# Nanobody substitutions against a Spiroplasma Asp23/Gls24 protein

The target is an Asp23/Gls24 family envelope stress response protein from Spiroplasma.

Target sequence: MLDQAAYDAINNAVVTVPGVISFANCSAKSEAEIKTSDITRAVEVLSTDVTSRVKVHIILINGVNIRDVVNEVQIRVKYELEKIEQFVRNYIVDIAVDDLEII

Starting nanobody, numbered sequentially: DVQLQESGGGSVQAGGSLTLSCTASGLTFSLYVMGWYRQAPGKERELIATIYDDGAIFYKDSVQGRFIITRDNTGDNTKSTVTLQMNRLKPEDTAVYYCNTFNRTTRTFTWGQGTRVTVSS

In silico complex, binder last:
């Protein structure tokens, strides 16, 4: 439901945050399916006239402070999405940590 | 190999200021995200501030407006110095402060040895 510029903004914001390994497929039925590079499988979208709510599913490095990483991702995604729209549309960003990976 | 040197820790009265410095060497500037973390006794290490290779900055809410992270590259881009200016310090800021680098390609952290900050009331 998001346009490509919005998906690109989410991707760039998320993959740069220390502690993030990858996106997670929110429809995964097994552990083998959980990692994805297809961002459309990792983002759930609800929109109103002036507010969009997005939920981004990610996988983190095991052992990181989850709350700190989630907070950083959330703020970066919200900023980059709102910047694309020149801060006219408000975004509410939720982050779901679907797995922790030992590396 | 990446090498980190931290400095600037010490003791200060509440309301005071300290500047922490961290020099990272043996890195390419564009591949590393740098940050400051802290750990008080008996607590998890917590992120305080991140500075990204494109200059973007993140602060934890509890330090927003009091702490300022800046980054300067010295020499040939294999060296980077990150400074954390800490103002209006509170006793709850007492901790060991760690500089780190995060390699975005290998997804690995490198940590400094830490520098102790004590804020007395």

All structures and binding outcomes here are computed, and none has been checked by experiment.

## CDR3 and CDR2 around the target's P18 loop

The first design makes F109→Y in CDR3, and predicted affinity is essentially unchanged. F109 rests on the target's loop residues P18 and G19. Tyrosine keeps P18, reaches V64 and hydrogen bonds to the G19 backbone. Elsewhere, gains such as binder Y32 meeting target T16 may be offset by losses such as binder T50 leaving P18. The starting nanobody remains the parent sequence.

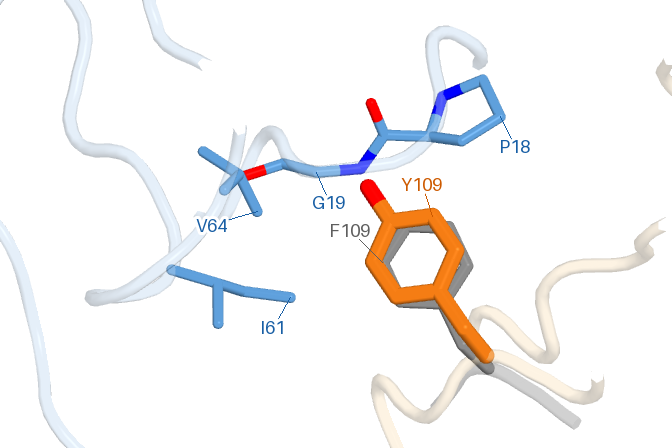
F109→Y near target P18, G19 and V64, with the old side chain gray, the new one orange and target residues blue. Dashes in these pictures mark polar contacts in a single prediction; the text counts only contacts that most of the models share.

With T50→K/F102→N/R107→V, predicted affinity decreases sharply. In the parent sequence, T50 (CDR2) and F102 (CDR3) both touch target P18, T50 hydrogen bonds to target E72, and R107 (CDR3) bonds to the backbone of target V15 and V20. The variant cannot be placed reliably. Losing an aromatic ring and a hydrogen-bonding side chain could both matter, but the effects cannot be separated.

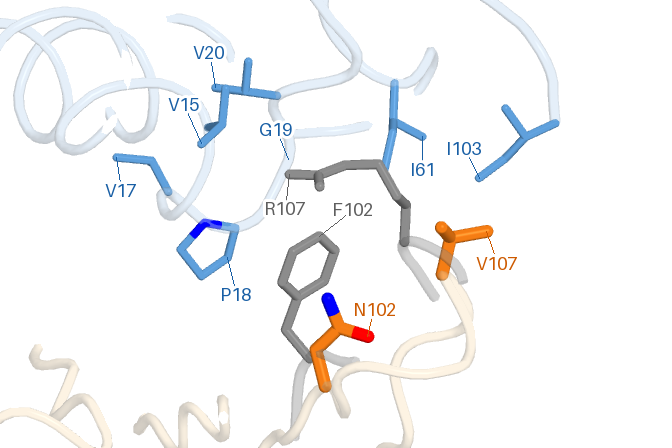
R107→V and F102→N overlaid on the parent's pose, near target V15, P18 and V20.

Y52→W, in CDR2, also brings a large decrease in predicted affinity. Y52 lies against the target's T16, V17, P18 and R76 and hydrogen bonds to E72, bridging the loop and a helix. Tryptophan yields no dependable binding mode, perhaps because its larger ring cannot fit there while reaching E72.

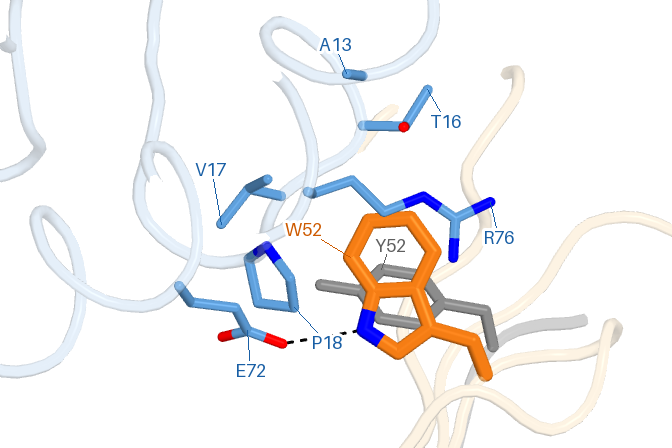
Y52→W among target T16, V17, P18, E72 and R76.

Next comes T50→S/Y52→F/F102→Y, and predicted affinity decreases steeply. All three parent residues touch target P18, and the variant's placement is uncertain. Phenylalanine lacks the hydroxyl that presumably links Y52 to target E72, but the smaller serine or the added hydroxyl at 102 could also be responsible.

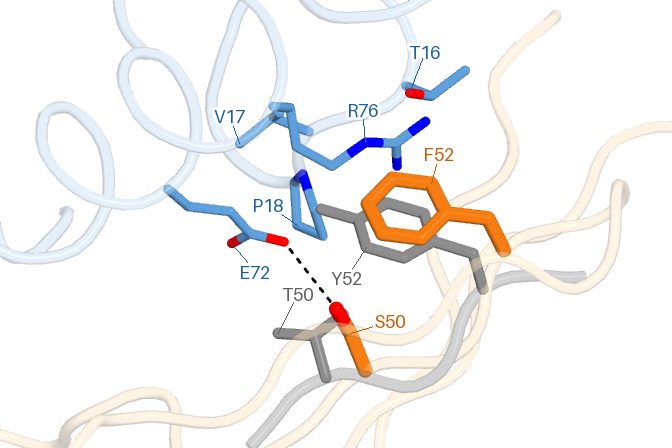
Y52→F and T50→S beside target P18, E72 and R76.

## CDR2 along the target's E72 helix

For F58→R, predicted affinity decreases. F58 lies on the target's E72 and I75, and arginine keeps both contacts while adding a salt bridge to E72. However, binder T50 loses its hold on E72 and P18, and Y52 leaves target V17. A flat ring may suit this helix surface, and support its CDR2 neighbors, better than a flexible charged chain.

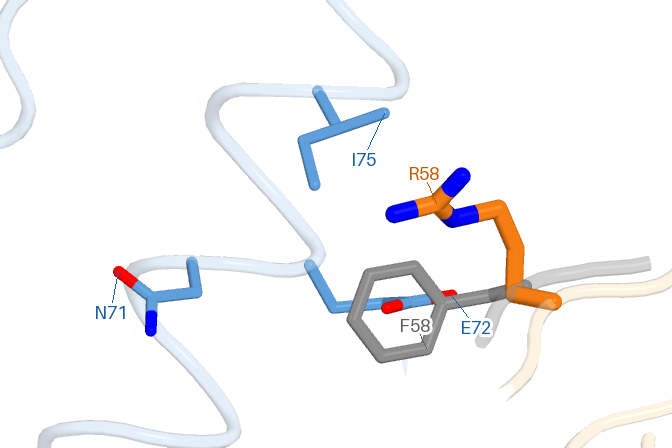
F58→R beside target N71, E72 and I75.

Combining Y52→I/A56→L/R104→N causes a major decrease in predicted affinity. In the parent sequence, A56 (CDR2) only grazes target R76 and R104 (CDR3) leans on target T16. The variant has no trustworthy pose. Isoleucine cannot reproduce Y52's hydrogen bond to target E72, which makes it a reasonable suspect, though it is not tested alone.

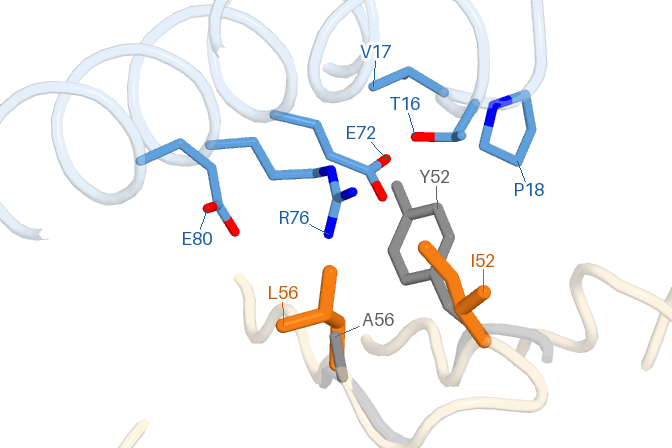
Y52→I and A56→L overlaid on the parent's pose, near target P18, E72, R76 and E80.

## The ring of side chains around target P18

F102→W increases predicted affinity. Phenylalanine touches target P18, whereas tryptophan covers G19 too, and binder F109 now reaches target V64. Glycine leaves the backbone exposed, so a broad ring can lie close to it. That coverage seems to outweigh the loss of R107's bonds to target V15 and V20. This design becomes the parent sequence.

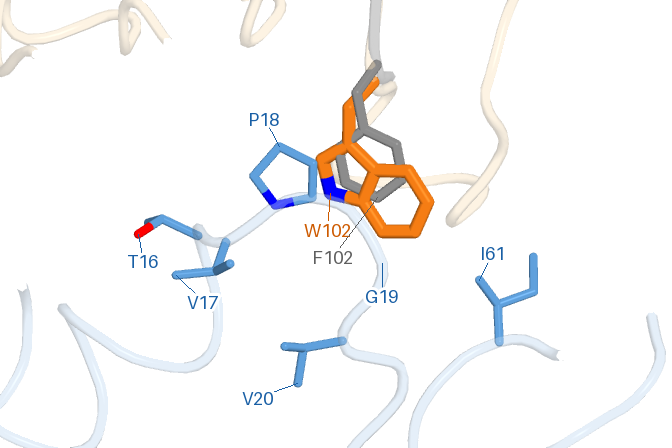
F102→W over target P18 and G19, with I61 nearby.

Predicted affinity decreases with V33→A in CDR1. Valine sits against target P18, while alanine hardly reaches it. No other contacts change, so the likely cost is a small gap beside the proline ring.

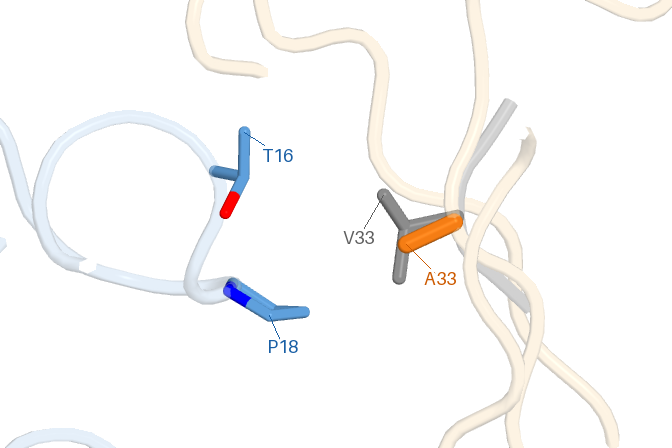
V33→A next to target T16 and P18.

The substitution Y52→D decreases predicted affinity as well. Tyrosine's packing and its bond to target E72 disappear, and aspartate makes no lasting contact in their place. It is probably too short to span the site, and its negative charge is a poor match for E72.

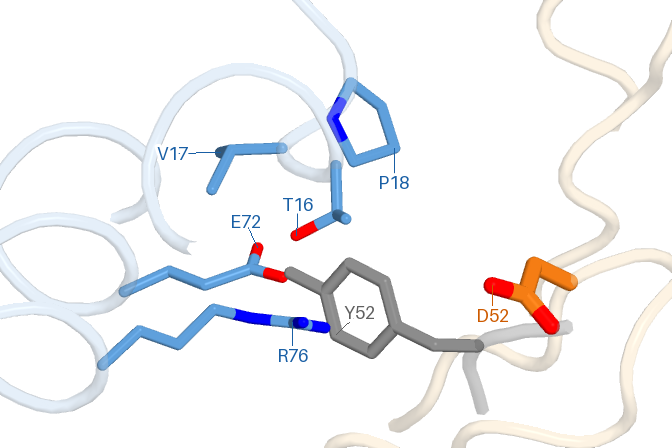
Y52→D with target T16, V17, P18, E72 and R76.

In W102→F/R104→G/R107→K, predicted affinity increases. The restored phenylalanine keeps tryptophan's contacts with target P18 and G19 and adds I61. G104 gives up arginine's contact with target T16. R107 had been touching target I21 and bonding to its backbone; lysine keeps the packing but bonds to the V15 and V20 backbone instead.

Lysine's amino group suits exposed backbone carbonyls, and glycine may help CDR3 settle, but no single substitution can take the credit. The design is the new parent sequence, differing from the start only at 104 and 107.

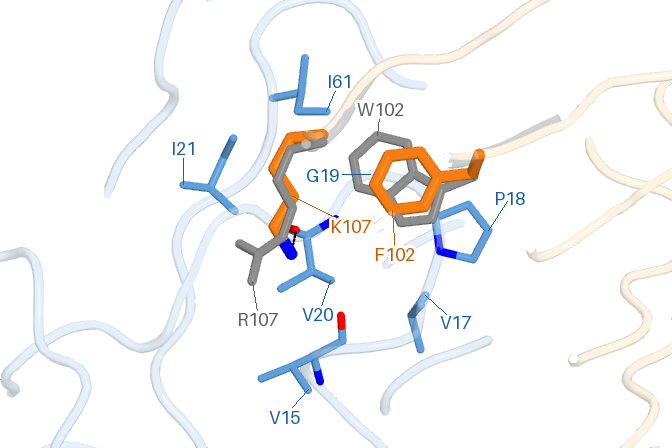
W102→F and R107→K near target V15, P18, G19, V20, I21 and I61.

## Where the target's loop meets its helix

F58→S gives a decrease in predicted affinity. Serine hydrogen bonds to target E72 but gives up the ring's packing on E72 and I75. As with arginine, binder T50 loses P18 and E72, and Y52 loses target V17. Both results suggest that a new polar link to E72 cannot replace the aromatic ring.

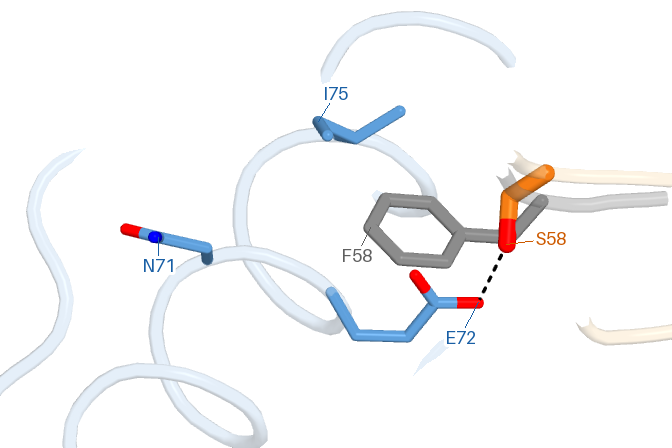
F58→S beside target N71, E72 and I75.

Predicted affinity decreases heavily for V33→A/N103→S/K107→R. The parent's V33 touches target P18 and K107 holds the target's V15 and V20 backbone, while N103 (CDR3) has no stable contact. No convincing complex emerges for the variant. V33→A was already unfavorable alone, but earlier parents accommodated R107, so the contacts do not explain the size of this loss.

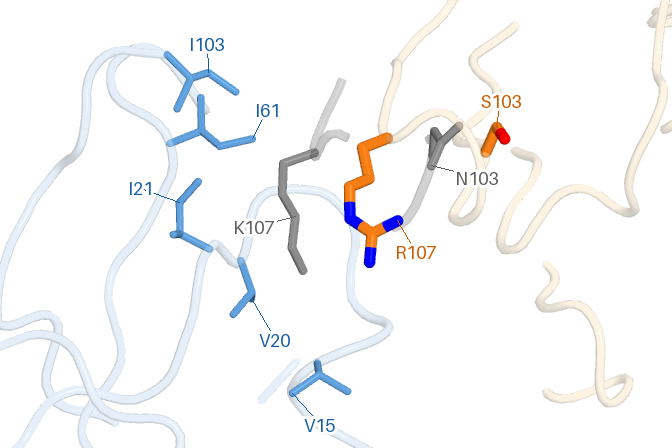
K107→R and N103→S overlaid on the parent's pose, near target V15, V20 and I21.

With T50→H, predicted affinity increases. Histidine preserves threonine's contact with target P18 and its hydrogen bond to E72, and also packs against E72. In the framework, binder E44 gains packing on target N65. The imidazole ring plausibly fills the space between loop and helix more fully while remaining polar enough for the glutamate. H50 is carried into the parent sequence.

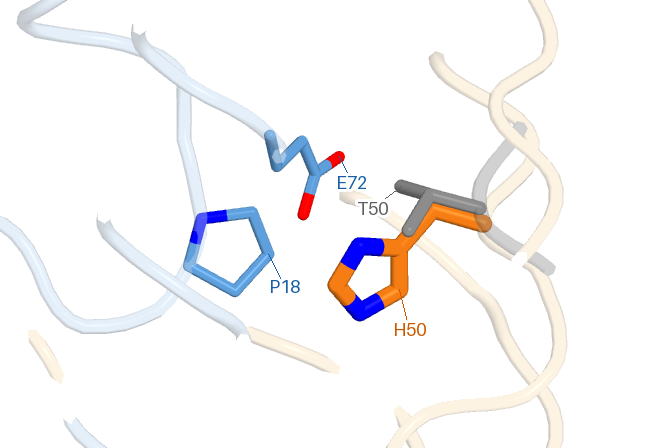
T50→H between target P18 and E72.

## CDR1 and CDR2 beside target T16

Y52→Q produces a large decrease in predicted affinity. Glutamine hydrogen bonds to the target's T16 backbone but retains neither tyrosine's packing nor its bond to E72. Binder K107 also loses its bond to target V15. Polarity without the ring appears insufficient.

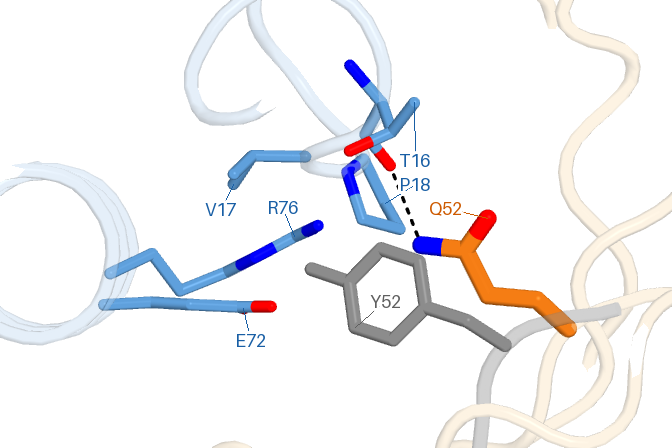
Y52→Q among target T16, V17, P18, E72 and R76.

L31→F, in CDR1, leaves predicted affinity about the same. Leucine has no persistent target contact, and phenylalanine reaches target T16. This contact is probably too peripheral to add much, and the parent sequence keeps L31.

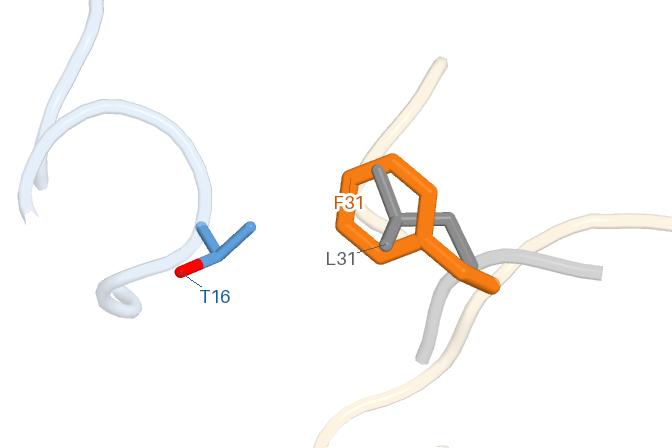
L31→F beside target T16.

On Y52→L, predicted affinity decreases substantially. Leucine keeps only target T16 from tyrosine's contacts, losing V17, P18, R76 and the bond to E72. Binder E44 loses its packing on target N65, and K107 its bond to target V15. Hydrophobicity alone seems no more adequate here than polarity alone.

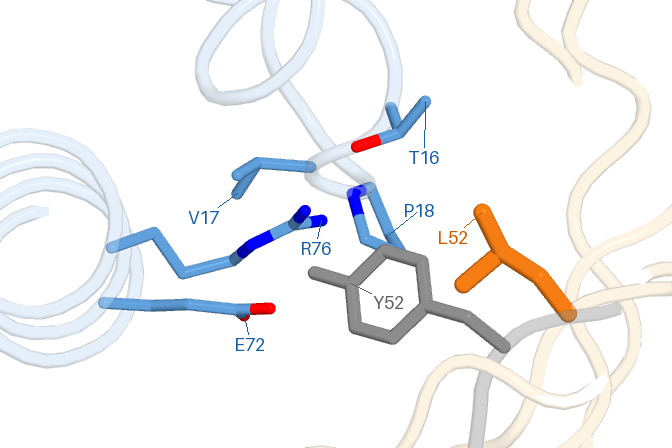
Y52→L among target T16, V17, P18, E72 and R76.

## What this target wants from a binder

The best design carries T50→H/R104→G/R107→K. Its modelled interface is confident, and its predicted affinity shows a large increase over the starting nanobody.

Its sequence is: DVQLQESGGGSVQAGGSLTLSCTASGLTFSLYVMGWYRQAPGKERELIAHIYDDGAIFYKDSVQGRFIITRDNTGDNTKSTVTLQMNRLKPEDTAVYYCNTFNGTTKTFTWGQGTRVTVSS

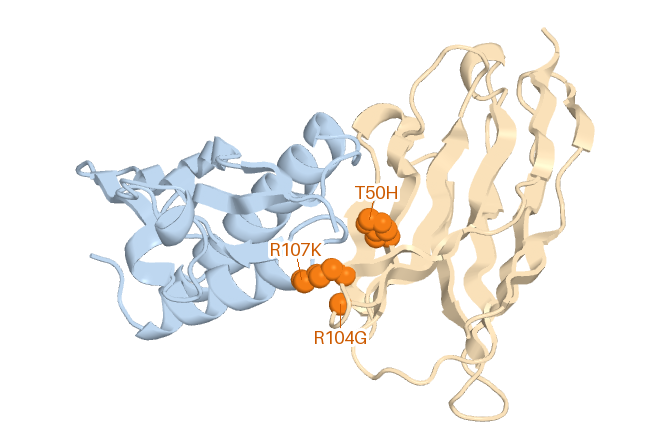
The final complex, with the target pale blue, the nanobody pale orange and side chains that differ from the start as orange spheres.

The predictions favor surrounding target P18 with binder V33, H50, Y52, F102 and F109. Position 33 prefers valine's bulk to alanine. Positions 102 and 109 suit aromatic rings, with tryptophan also working at 102 and tyrosine neutral at 109. Lysine at 107, introduced alongside G104, engages the target's V15 and V20 backbone.

At target E72, the predictions favor hydrogen bonds from rings that also pack, namely binder H50 and Y52. Tyrosine at 52 looks especially hard to replace, since every design that changes it decreases predicted affinity. Binder F58 covers target E72 and I75. The framework, never varied here, adds hydrogen bonds from E44 and R45 to target N65 and from L47 to target D68.

The predictions argue against replacing Y52, shrinking V33 or trading F58's ring for a polar or charged side chain, even when the trade brings a new hydrogen bond or salt bridge.